# Reading a Binder Interface on a DUF370 Domain-Containing Protein

## The surface the binder covers

The target is a DUF370 domain-containing protein from Clostridia, and the binder covers a patch of it built from helices, strands and loops.

Target sequence: MYLHIGRDMIVPQEEIVAIIDIDLSRKSDLTREFLQVAEVEGALQAVAKDEEPKSCIITTSKVYLSSISSATLLKRAESGKLNLF

The binder is a 94-residue miniprotein.

Starting binder sequence: MSAEELIRLLEELEEELKRNPNLYEEFKEALRKAEEILEEMAKELGIVVPFPFEIFAESAIRRGRGDAEYMRRVLRTVRDVLRILAEIIELKNQ

Structure prediction before any mutation:
Amino acid sequence: MYLHIGRDMIVPQEEIVAIIDIDLSRKSDLTREFLQVAEVEGALQAVAKDEEPKSCIITTSKVYLSSISSATLLKRAESGKLNLF
Amino acid sequence: MSAEELIRLLEELEEELKRNPNLYEEFKEALRKAEEILEEMAKELGIVVPFPFEIFAESAIRRGRGDAEYMRRVLRTVRDVLRILAEIIELKNQ
Repeated sequence: MYLHIGRDMIVPQEEIVAIIDIDLSRKSDLTREFLQVAEVEGALQAVAKDEEPKSCIITTSKVYLSSISSATLLKRAESGKLNLF
Repeated sequence: MSAEELIRLLEELEEELKRNPNLYEEFKEALRKAEEILEEMAKELGIVVPFPFEIFAESAIRRGRGDAEYMRRVLRTVRDVLRILAEIIELKNQ
């Protein structure tokens, strides 16, 4: 099962650990360092480079920056639970 | 248990998995503890934990029962999220 996180990007649900509001992450030195390491390692991916990111999706393989809010992504995840086969 | 204690547990279990791939039950219990603490943090911060961590345990079974590499990736990622959230909570309380 997958979560749609913007544009044509989908992420396997089994990889998603947390979705953080981007404004919260901007205040944290540790989050900034985490994102910097991810970027250097090639594990940071902006879903829509020409749009302002609203959420940070932390997965076991990559960190995604999405223009879709964390609240909206949660609603999608809840709607998709019935498709867990 | 405290977030600091849980972080150490996750680190130890990740290391043990390098030597012993048969730690699925320990992995599952660590996930249960981590989810409980993350949900408490999420209430305080308005952060989203979108899927129950049981999905990681189910996925580990599908990957060949005790896929140590997958379990280690999950443990490491959860540890990193816990560290980030703990710092954010401290910053909000200042």

The patch has several characters. Target Val17, Ala18, Ile19 and Ile20 form a nonpolar strand. Glu14 and Glu15 bring negative charge, Ser28 and the Leu30 backbone offer hydrogen-bonding partners, and Phe34 adds an aromatic surface. The binder meets them with a loop (residues 47–52) and helices 3 and 4. Its Arg62 and Arg63 form salt bridges with target Glu14.

All structures and binding effects here come from computer models; none is a laboratory finding. Each trial changes the best design so far, and its mutations are kept only if the result is predicted to bind better.

## Helix 4 against strand and loop

Begin with S59M + V81F + L91V. Binder Ser59 hydrogen-bonds to target Glu14, Val81 packs on Ala18 and Ile58, and Leu91 grazes Lys27. Does more nonpolar bulk help? This design is predicted to bind far worse, so the best design so far stands. Phe81 does reach Ile20 as well, but Met59 loses the hydrogen bond to Glu14, probably because its side chain is nonpolar.

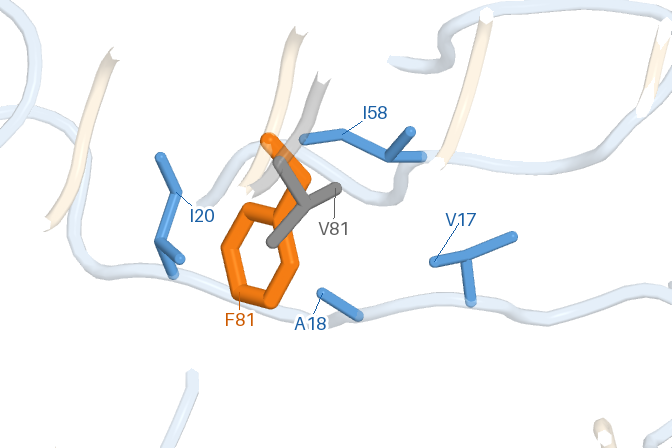
Close-up of V81F with target residues Val17, Ala18, Ile20 and Ile58; the old side chain is gray, the new one orange and the target's residues blue. Throughout, dashed lines are the polar contacts of just the one model drawn; a bond that most other predictions lack is treated as absent in the text.

Next comes V78A + L85F + E87K. Val78 packs on target Val17, Leu85 has no steady contact, and Glu87 hydrogen-bonds to Ser28 and to the backbone of Leu30. What happens when the charge at 87 flips? The trio is predicted to bind about equally well, and is not carried forward. Lys87 only grazes Ser28 and Ala78 touches nothing steadily, while Phe85 now packs on Ala18 and Ile20. That new nonpolar contact may offset the losses.

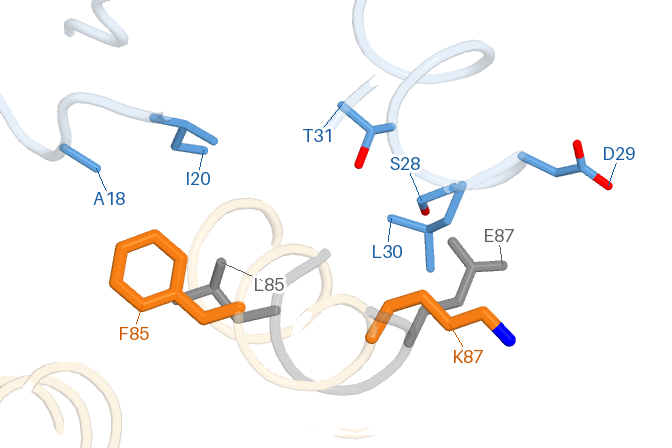
Close-up of E87K and L85F with target residues Ala18, Ile20, Ser28, Asp29, Leu30 and Thr31.

Now consider V48R + E87F + L91V. Val48, in the binder's loop, shares a backbone hydrogen bond with target Ile19 and packs on Ile19, Ser70 and Leu74. Can a charged side chain take its place? The model's answer is a large drop: the trio is predicted to bind far worse and is set aside. Arg48 gains a salt bridge with Glu78 but loses Ile19, and Phe87 packs on Ser28 and Leu30 without Glu87's hydrogen bonds. A nonpolar ring cannot replace those bonds, which may be part of the cost.

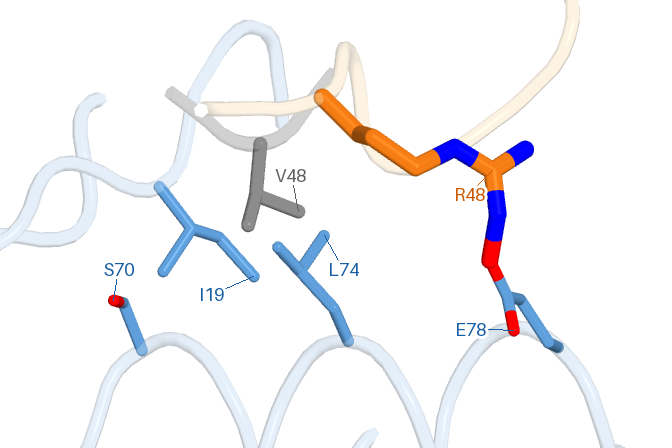
Close-up of V48R with target residues Ile19, Ser70, Leu74 and Glu78.

The following trial makes helix 4 greasier with T77I + D80I + E87W. Thr77 packs on target Val17 and Thr60, Asp80 on Phe34, and Glu87 holds Ser28 and Leu30. Would you accept the trade? It is predicted to bind far worse, leaving the best design so far unchanged. Ile77 and Ile80 keep their predecessors' contacts, whereas Trp87 packs on Ser28 but makes no hydrogen bond. That lost polar pairing is a likely contributor, though the three mutations are not separated.

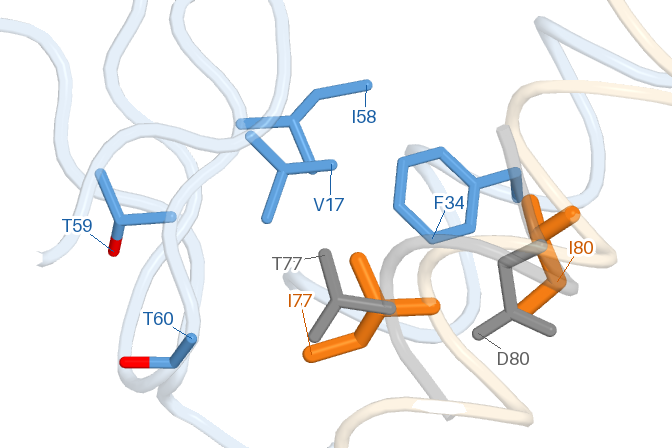
Close-up of T77I and D80I with target residues Val17, Phe34, Ile58, Thr59 and Thr60.

## The loop and both contact helices

P52D + I88L pairs a loop residue that has no steady contact with a helix 4 residue that packs on target Ser28. Can so modest a pair matter? It is predicted to bind better, and both mutations carry forward. Leu88 now packs on Leu24, a nonpolar match that may help, while Asp52 still touches nothing steadily. The loop loses its backbone hydrogen bond with Ile19, so the contacts explain the gain only in part.

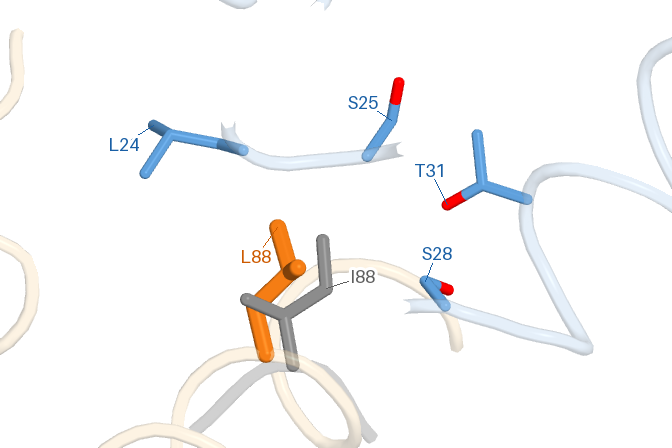
Close-up of I88L with target residues Leu24, Ser25, Ser28 and Thr31.

V49L + I55F + V81I enlarges three nonpolar side chains. Val49 packs on target Ala18, Ile55 on Glu14, and Val81 on Val17, Ala18 and Ile58. Is there room to grow? The trio is predicted to bind worse and is dropped. Phe55 adds Gln13, but Leu49 only grazes its neighbors and Ile81 loses Ala18. The added bulk may fit poorly against this strand.

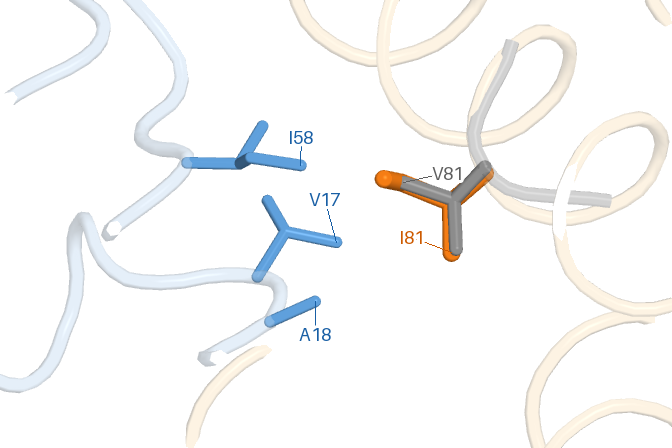
Close-up of V81I with target residues Val17, Ala18 and Ile58.

V74R + E87Y returns to helix 4. Val74 packs on target Thr60; Glu87 now hydrogen-bonds to Ser28 and to the backbones of Asp29 and Leu30, despite sitting near Asp29's like charge. Could tyrosine, both aromatic and polar, serve at 87? The pair is predicted to bind far worse, so neither mutation is kept. Arg74 still packs on Thr60, and Tyr87 packs on Ser28 and Leu30 but forms none of the hydrogen bonds, a probable part of the loss.

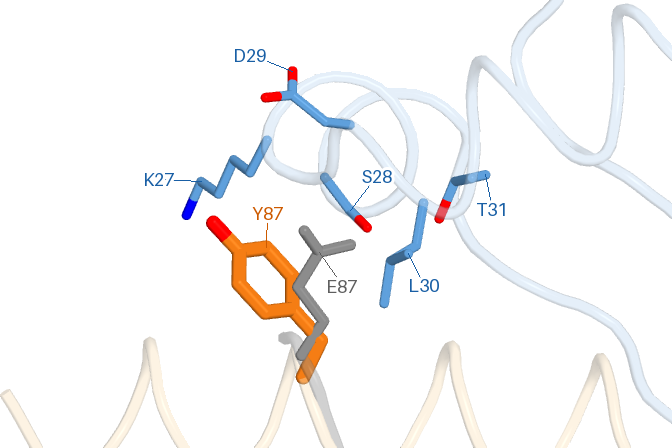
Close-up of E87Y with target residues Lys27, Ser28, Asp29, Leu30 and Thr31.

With F56N + I84E + L91P, three packing residues change at once. Phe56 packs on target Glu14, Glu15, Val17 and Thr60, Ile84 on Thr31 and Phe34, and Leu91 on Lys27 and Ser28. How much can polarity and a proline disturb? A great deal, it seems: this version is predicted to bind far worse and goes no further. The model settles on no reliable placement, so there are no new contacts to interpret. Placing a charge where Ile84 met Phe34 is one plausible problem.

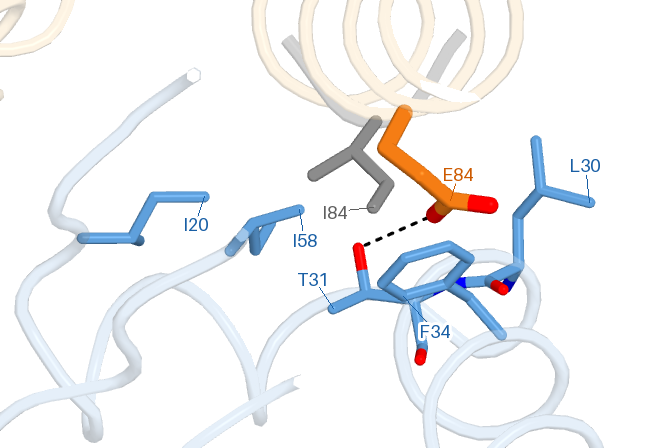
Close-up of I84E with target residues Ile20, Leu30, Thr31, Phe34 and Ile58.

F56W + L85V + E87L keeps an aromatic at 56, changes the contact-free Leu85, and removes Glu87's charge and hydrogen bonds. Is a larger ring enough? No: the trio is predicted to bind far worse and is discarded. Its placement is again uncertain, so the contacts cannot say which mutation is responsible.

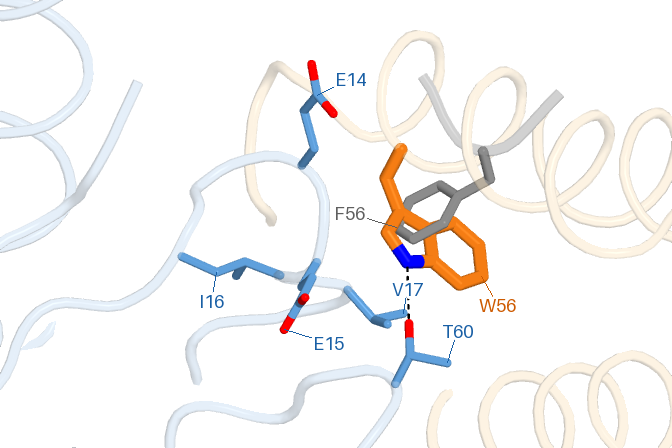
Close-up of F56W with target residues Glu14, Glu15, Ile16, Val17 and Thr60.

What if charge is trimmed on both helices? R62H + R83L + E87I alters Arg62, which forms a salt bridge with target Glu14, Arg83, which packs on Leu30, and the hydrogen-bonding Glu87. The result is predicted to bind far worse, and the best design so far remains. His62 has no steady contact, Leu83 grazes Leu30, and Ile87 packs on Leu30 alone. Losing charged and polar partners together likely hurts.

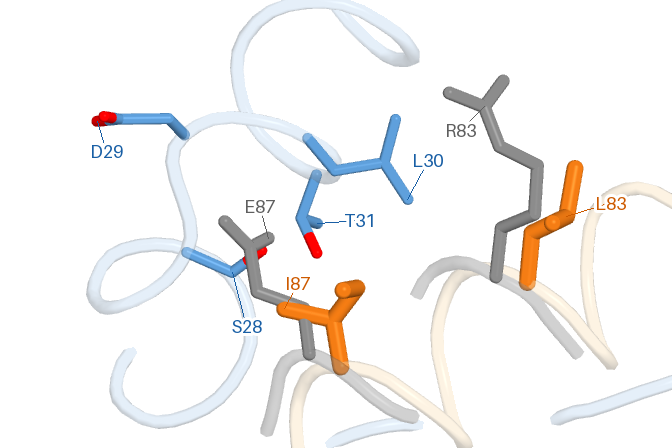
Close-up of E87I and R83L with target residues Ser28, Asp29, Leu30 and Thr31.

## The loop where it enters helix 3

F51S + D52A shrinks two loop residues: Phe51 packs on target Val17, and Asp52 has no steady contact. Would you give up the aromatic? The model favors doing so. The pair is predicted to bind better and is carried forward. Ser51 and Ala52 only graze Lys81 and Ile16, but nearby Phe53 now packs on Val17 and Phe56 on Ile16. Those nonpolar contacts may compensate for the missing ring.

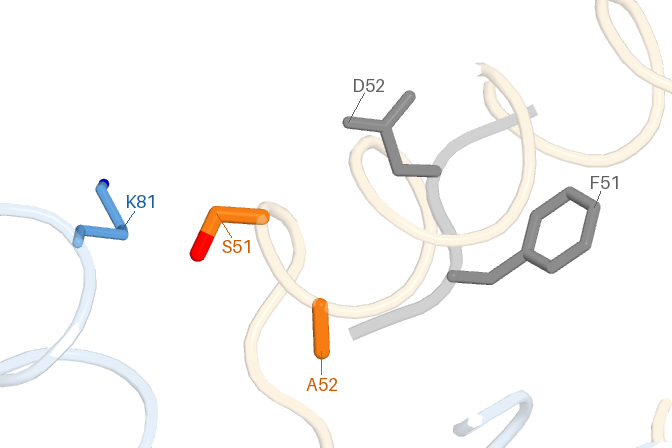
Close-up of F51S and D52A, the old binder laid onto the new pose, with target residue Lys81.

I55L + F56Q + E87S reshapes residues that all touch the target. Ile55 packs on Glu14; Phe56 covers Glu14, Glu15, Ile16, Val17 and Thr60; Glu87 holds Ser28 and the Asp29 and Leu30 backbones. Can hydrogen bonds replace the ring? The trio is predicted to bind worse and is not kept. Gln56 does hydrogen-bond to the backbones of Glu14 and Ile16, but packs only on Glu14, so lost nonpolar cover may matter. Ser87 keeps just the Ser28 bond.

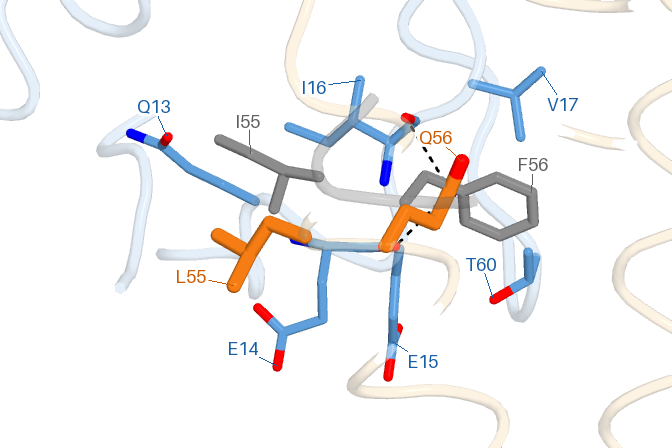
Close-up of F56Q and I55L with target residues Gln13, Glu14, Glu15, Ile16, Val17 and Thr60.

F53L + V81A + L88F redistributes nonpolar bulk. Phe53 packs on target Val17, Val81 on Val17, Ala18 and Ile58, and Leu88 on Leu24. Does it matter where the bulk sits? This arrangement is predicted to bind far worse, so all three mutations are rejected. Phe88 gains Ile20 and Ser28, but Leu53 and Ala81 make only glancing contact. Smaller side chains probably leave the strand less well covered.

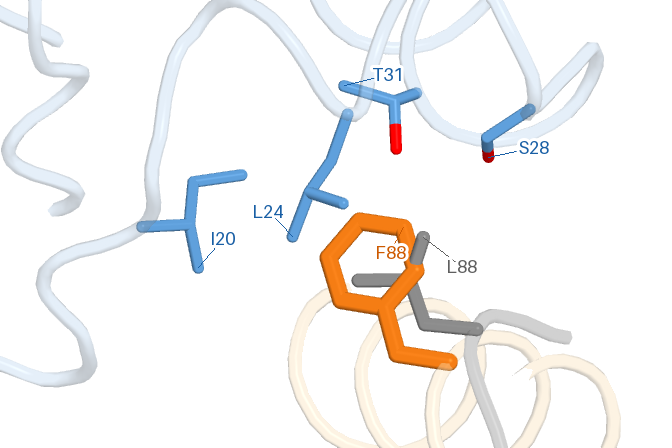
Close-up of L88F with target residues Ile20, Leu24, Ser28 and Thr31.

R73L + L88V + L91E tests three helix 4 positions. Arg73 packs on target Thr60, Leu88 on Leu24, and Leu91 on Lys27. Might an acid suit Lys27 better? Together they are predicted to bind worse and are left out. Leu73 and Val88 keep their partners, while Glu91 merely grazes Lys27 and Ser28. Opposite charges alone evidently secure no firm contact here; the size of the drop is not otherwise explained.

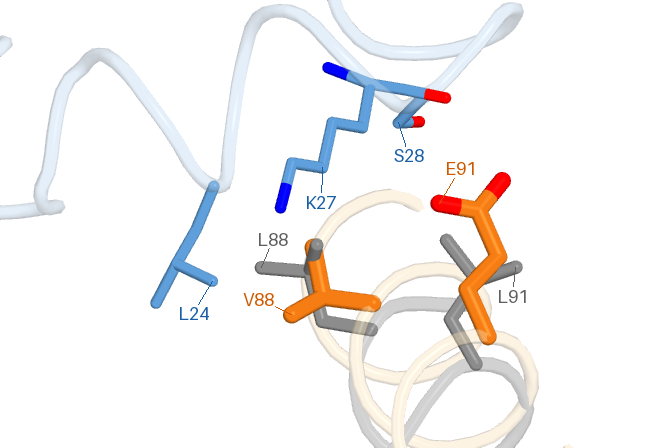
Close-up of L88V and L91E with target residues Leu24, Lys27 and Ser28.

I47D + V48I + F56Y changes two loop residues that graze Leu74, plus Phe56 with its broad packing. What might one added hydroxyl do? The trio is predicted to bind better, and all three mutations carry forward. Tyr56 still packs on Glu15, Ile16 and Val17 and now hydrogen-bonds to Thr60. An aromatic ring with a polar group plausibly suits this mixed spot, though the loop mutations may contribute too.

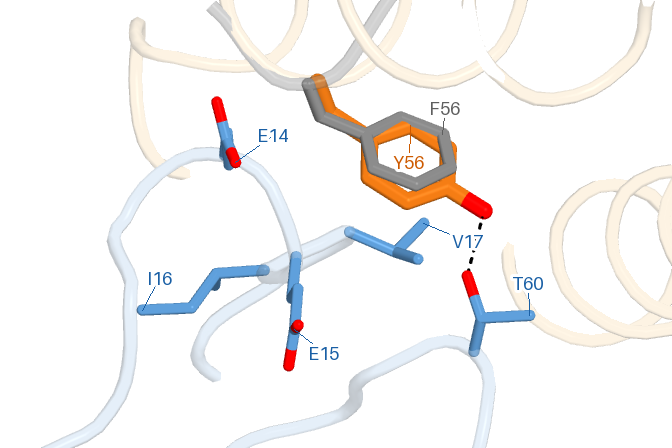
Close-up of F56Y with target residues Glu14, Glu15, Ile16, Val17 and Thr60.

## Helix 3, helix 4 and the loop together

Y56R + I84T makes both positions more polar. Tyr56 has the contacts just described, and Ile84 packs on target Leu30, Thr31 and Phe34. Could Arg56 exploit the nearby glutamates? The pair is predicted to bind far worse and is abandoned. The model gives no dependable placement, so contacts cannot explain the drop, though losing nonpolar surface at both positions is a reasonable suspect.

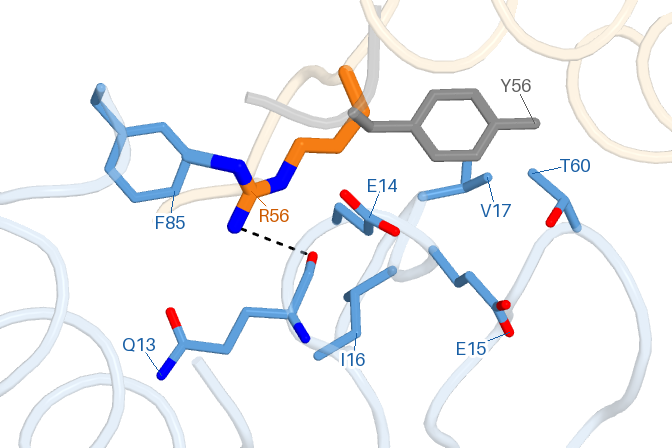
Close-up of Y56R with target residues Gln13, Glu14, Glu15, Ile16, Val17, Thr60 and Phe85.

Y56W + R63M + D80I touches Tyr56 again, along with Arg63, which forms a salt bridge with target Glu15, and Asp80, which packs on Phe34. Is a bigger aromatic worth it in this company? The combination is predicted to bind far worse, and the best design so far holds. Trp56 packs broadly but lacks the Thr60 hydrogen bond, and Ile80 stays on Phe34. Met63 has no steady contact; being uncharged, it cannot keep the salt bridge, which may weigh heavily.

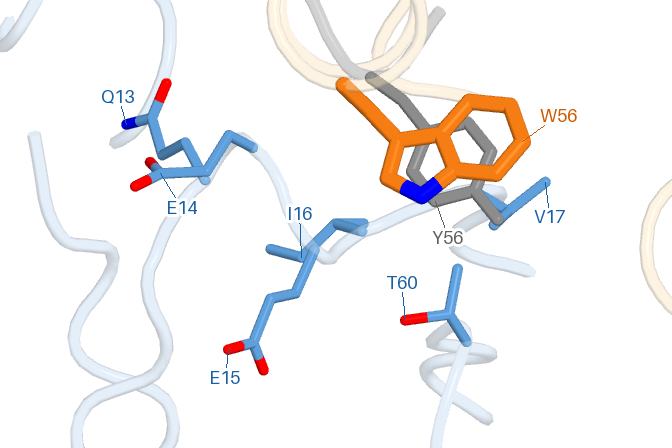
Close-up of Y56W with target residues Gln13, Glu14, Glu15, Ile16, Val17 and Thr60.

I55V + R83E trims Ile55, which packs on target Glu14, and reverses the charge of Arg83, which packs on Leu30. Are these small enough to pass? They are predicted to bind worse and are not adopted. Val55 keeps Glu14, while Glu83 only grazes Leu30. That weakened packing is a possible cause, but the pair leaves it unproven.

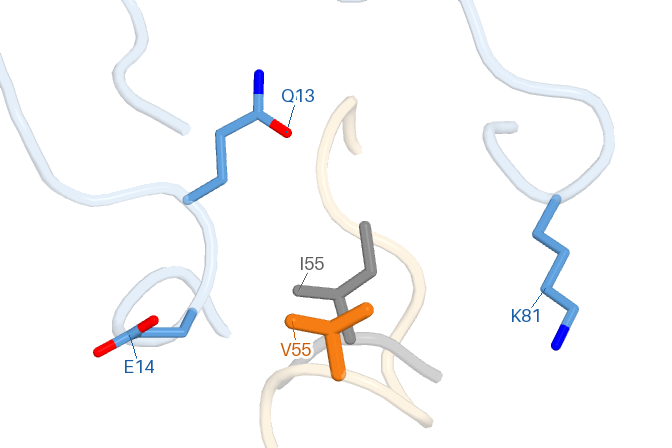
Close-up of I55V with target residues Gln13, Glu14 and Lys81.

A42V + P50S + I55L combines Ala42, which has no steady contact, with Pro50, which packs on target Ala18 and Ile19, and Ile55, which packs on Glu14. Can serine do more than proline in the loop? The trio is predicted to bind better, and its mutations are kept. Ser50 hydrogen-bonds to Ser70's side chain and backbone, shares a backbone hydrogen bond with Ile19, and packs on Leu74. Its hydroxyl, which proline lacks, probably helps. Leu55 adds Gln13, and Val42 still touches nothing steadily.

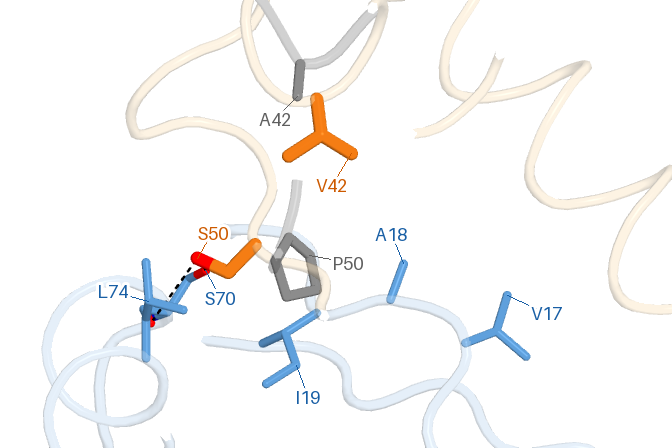
Close-up of P50S and A42V with target residues Val17, Ala18, Ile19, Ser70 and Leu74.

## The whole interface

That last design is the overall best, predicted to bind far better than the starting one. It carries A42V + I47D + V48I + P50S + F51S + P52A + I55L + F56Y + I88L.

Final binder sequence: MSAEELIRLLEELEEELKRNPNLYEEFKEALRKAEEILEEMVKELGDIVSSAFELYAESAIRRGRGDAEYMRRVLRTVRDVLRILAELIELKNQ

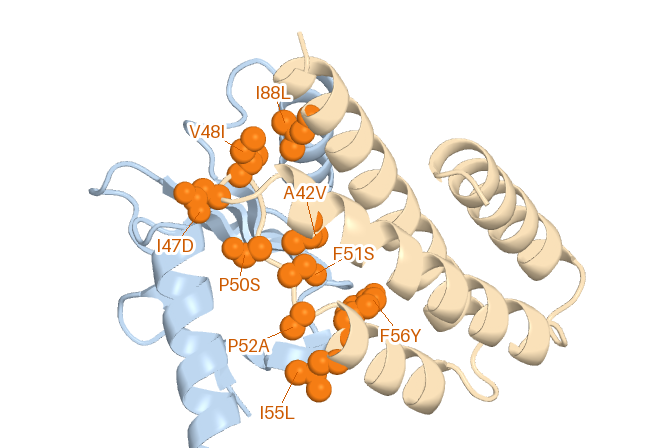
The whole final complex, with the target pale blue, the binder pale orange, and the side chains that differ from the start as orange spheres.

## What this target wants from a binder

The predictions favor an aromatic side chain with a hydroxyl at binder position 56, where tyrosine packs on the target's Ile16 and Val17 and hydrogen-bonds to Thr60. Asparagine, glutamine, arginine and tryptophan there all appear in losing trials, though always with other mutations.

At 87, glutamate is the safest choice, holding target Ser28 and the nearby backbone. Nonpolar, aromatic and serine replacements all sit in losing combinations; lysine came out level, but alongside a new phenylalanine.

Arginines at 62 and 63 suit target Glu14 and Glu15, and neutralizing either belongs to a trial with a large predicted loss. Keep valine at 81 and isoleucine at 84: larger or smaller nonpolar residues at 81, and polar ones at 84, accompany losses.

In the loop, serines at 50 and 51 look favorable, with the clearest hydrogen bonds at 50. Position 55 is less settled, since leucine appears in both a losing and a winning trial. Above all, avoid trading hydrogen bonds or salt bridges for bulk alone, and avoid placing polarity where the binder must cover nonpolar surface.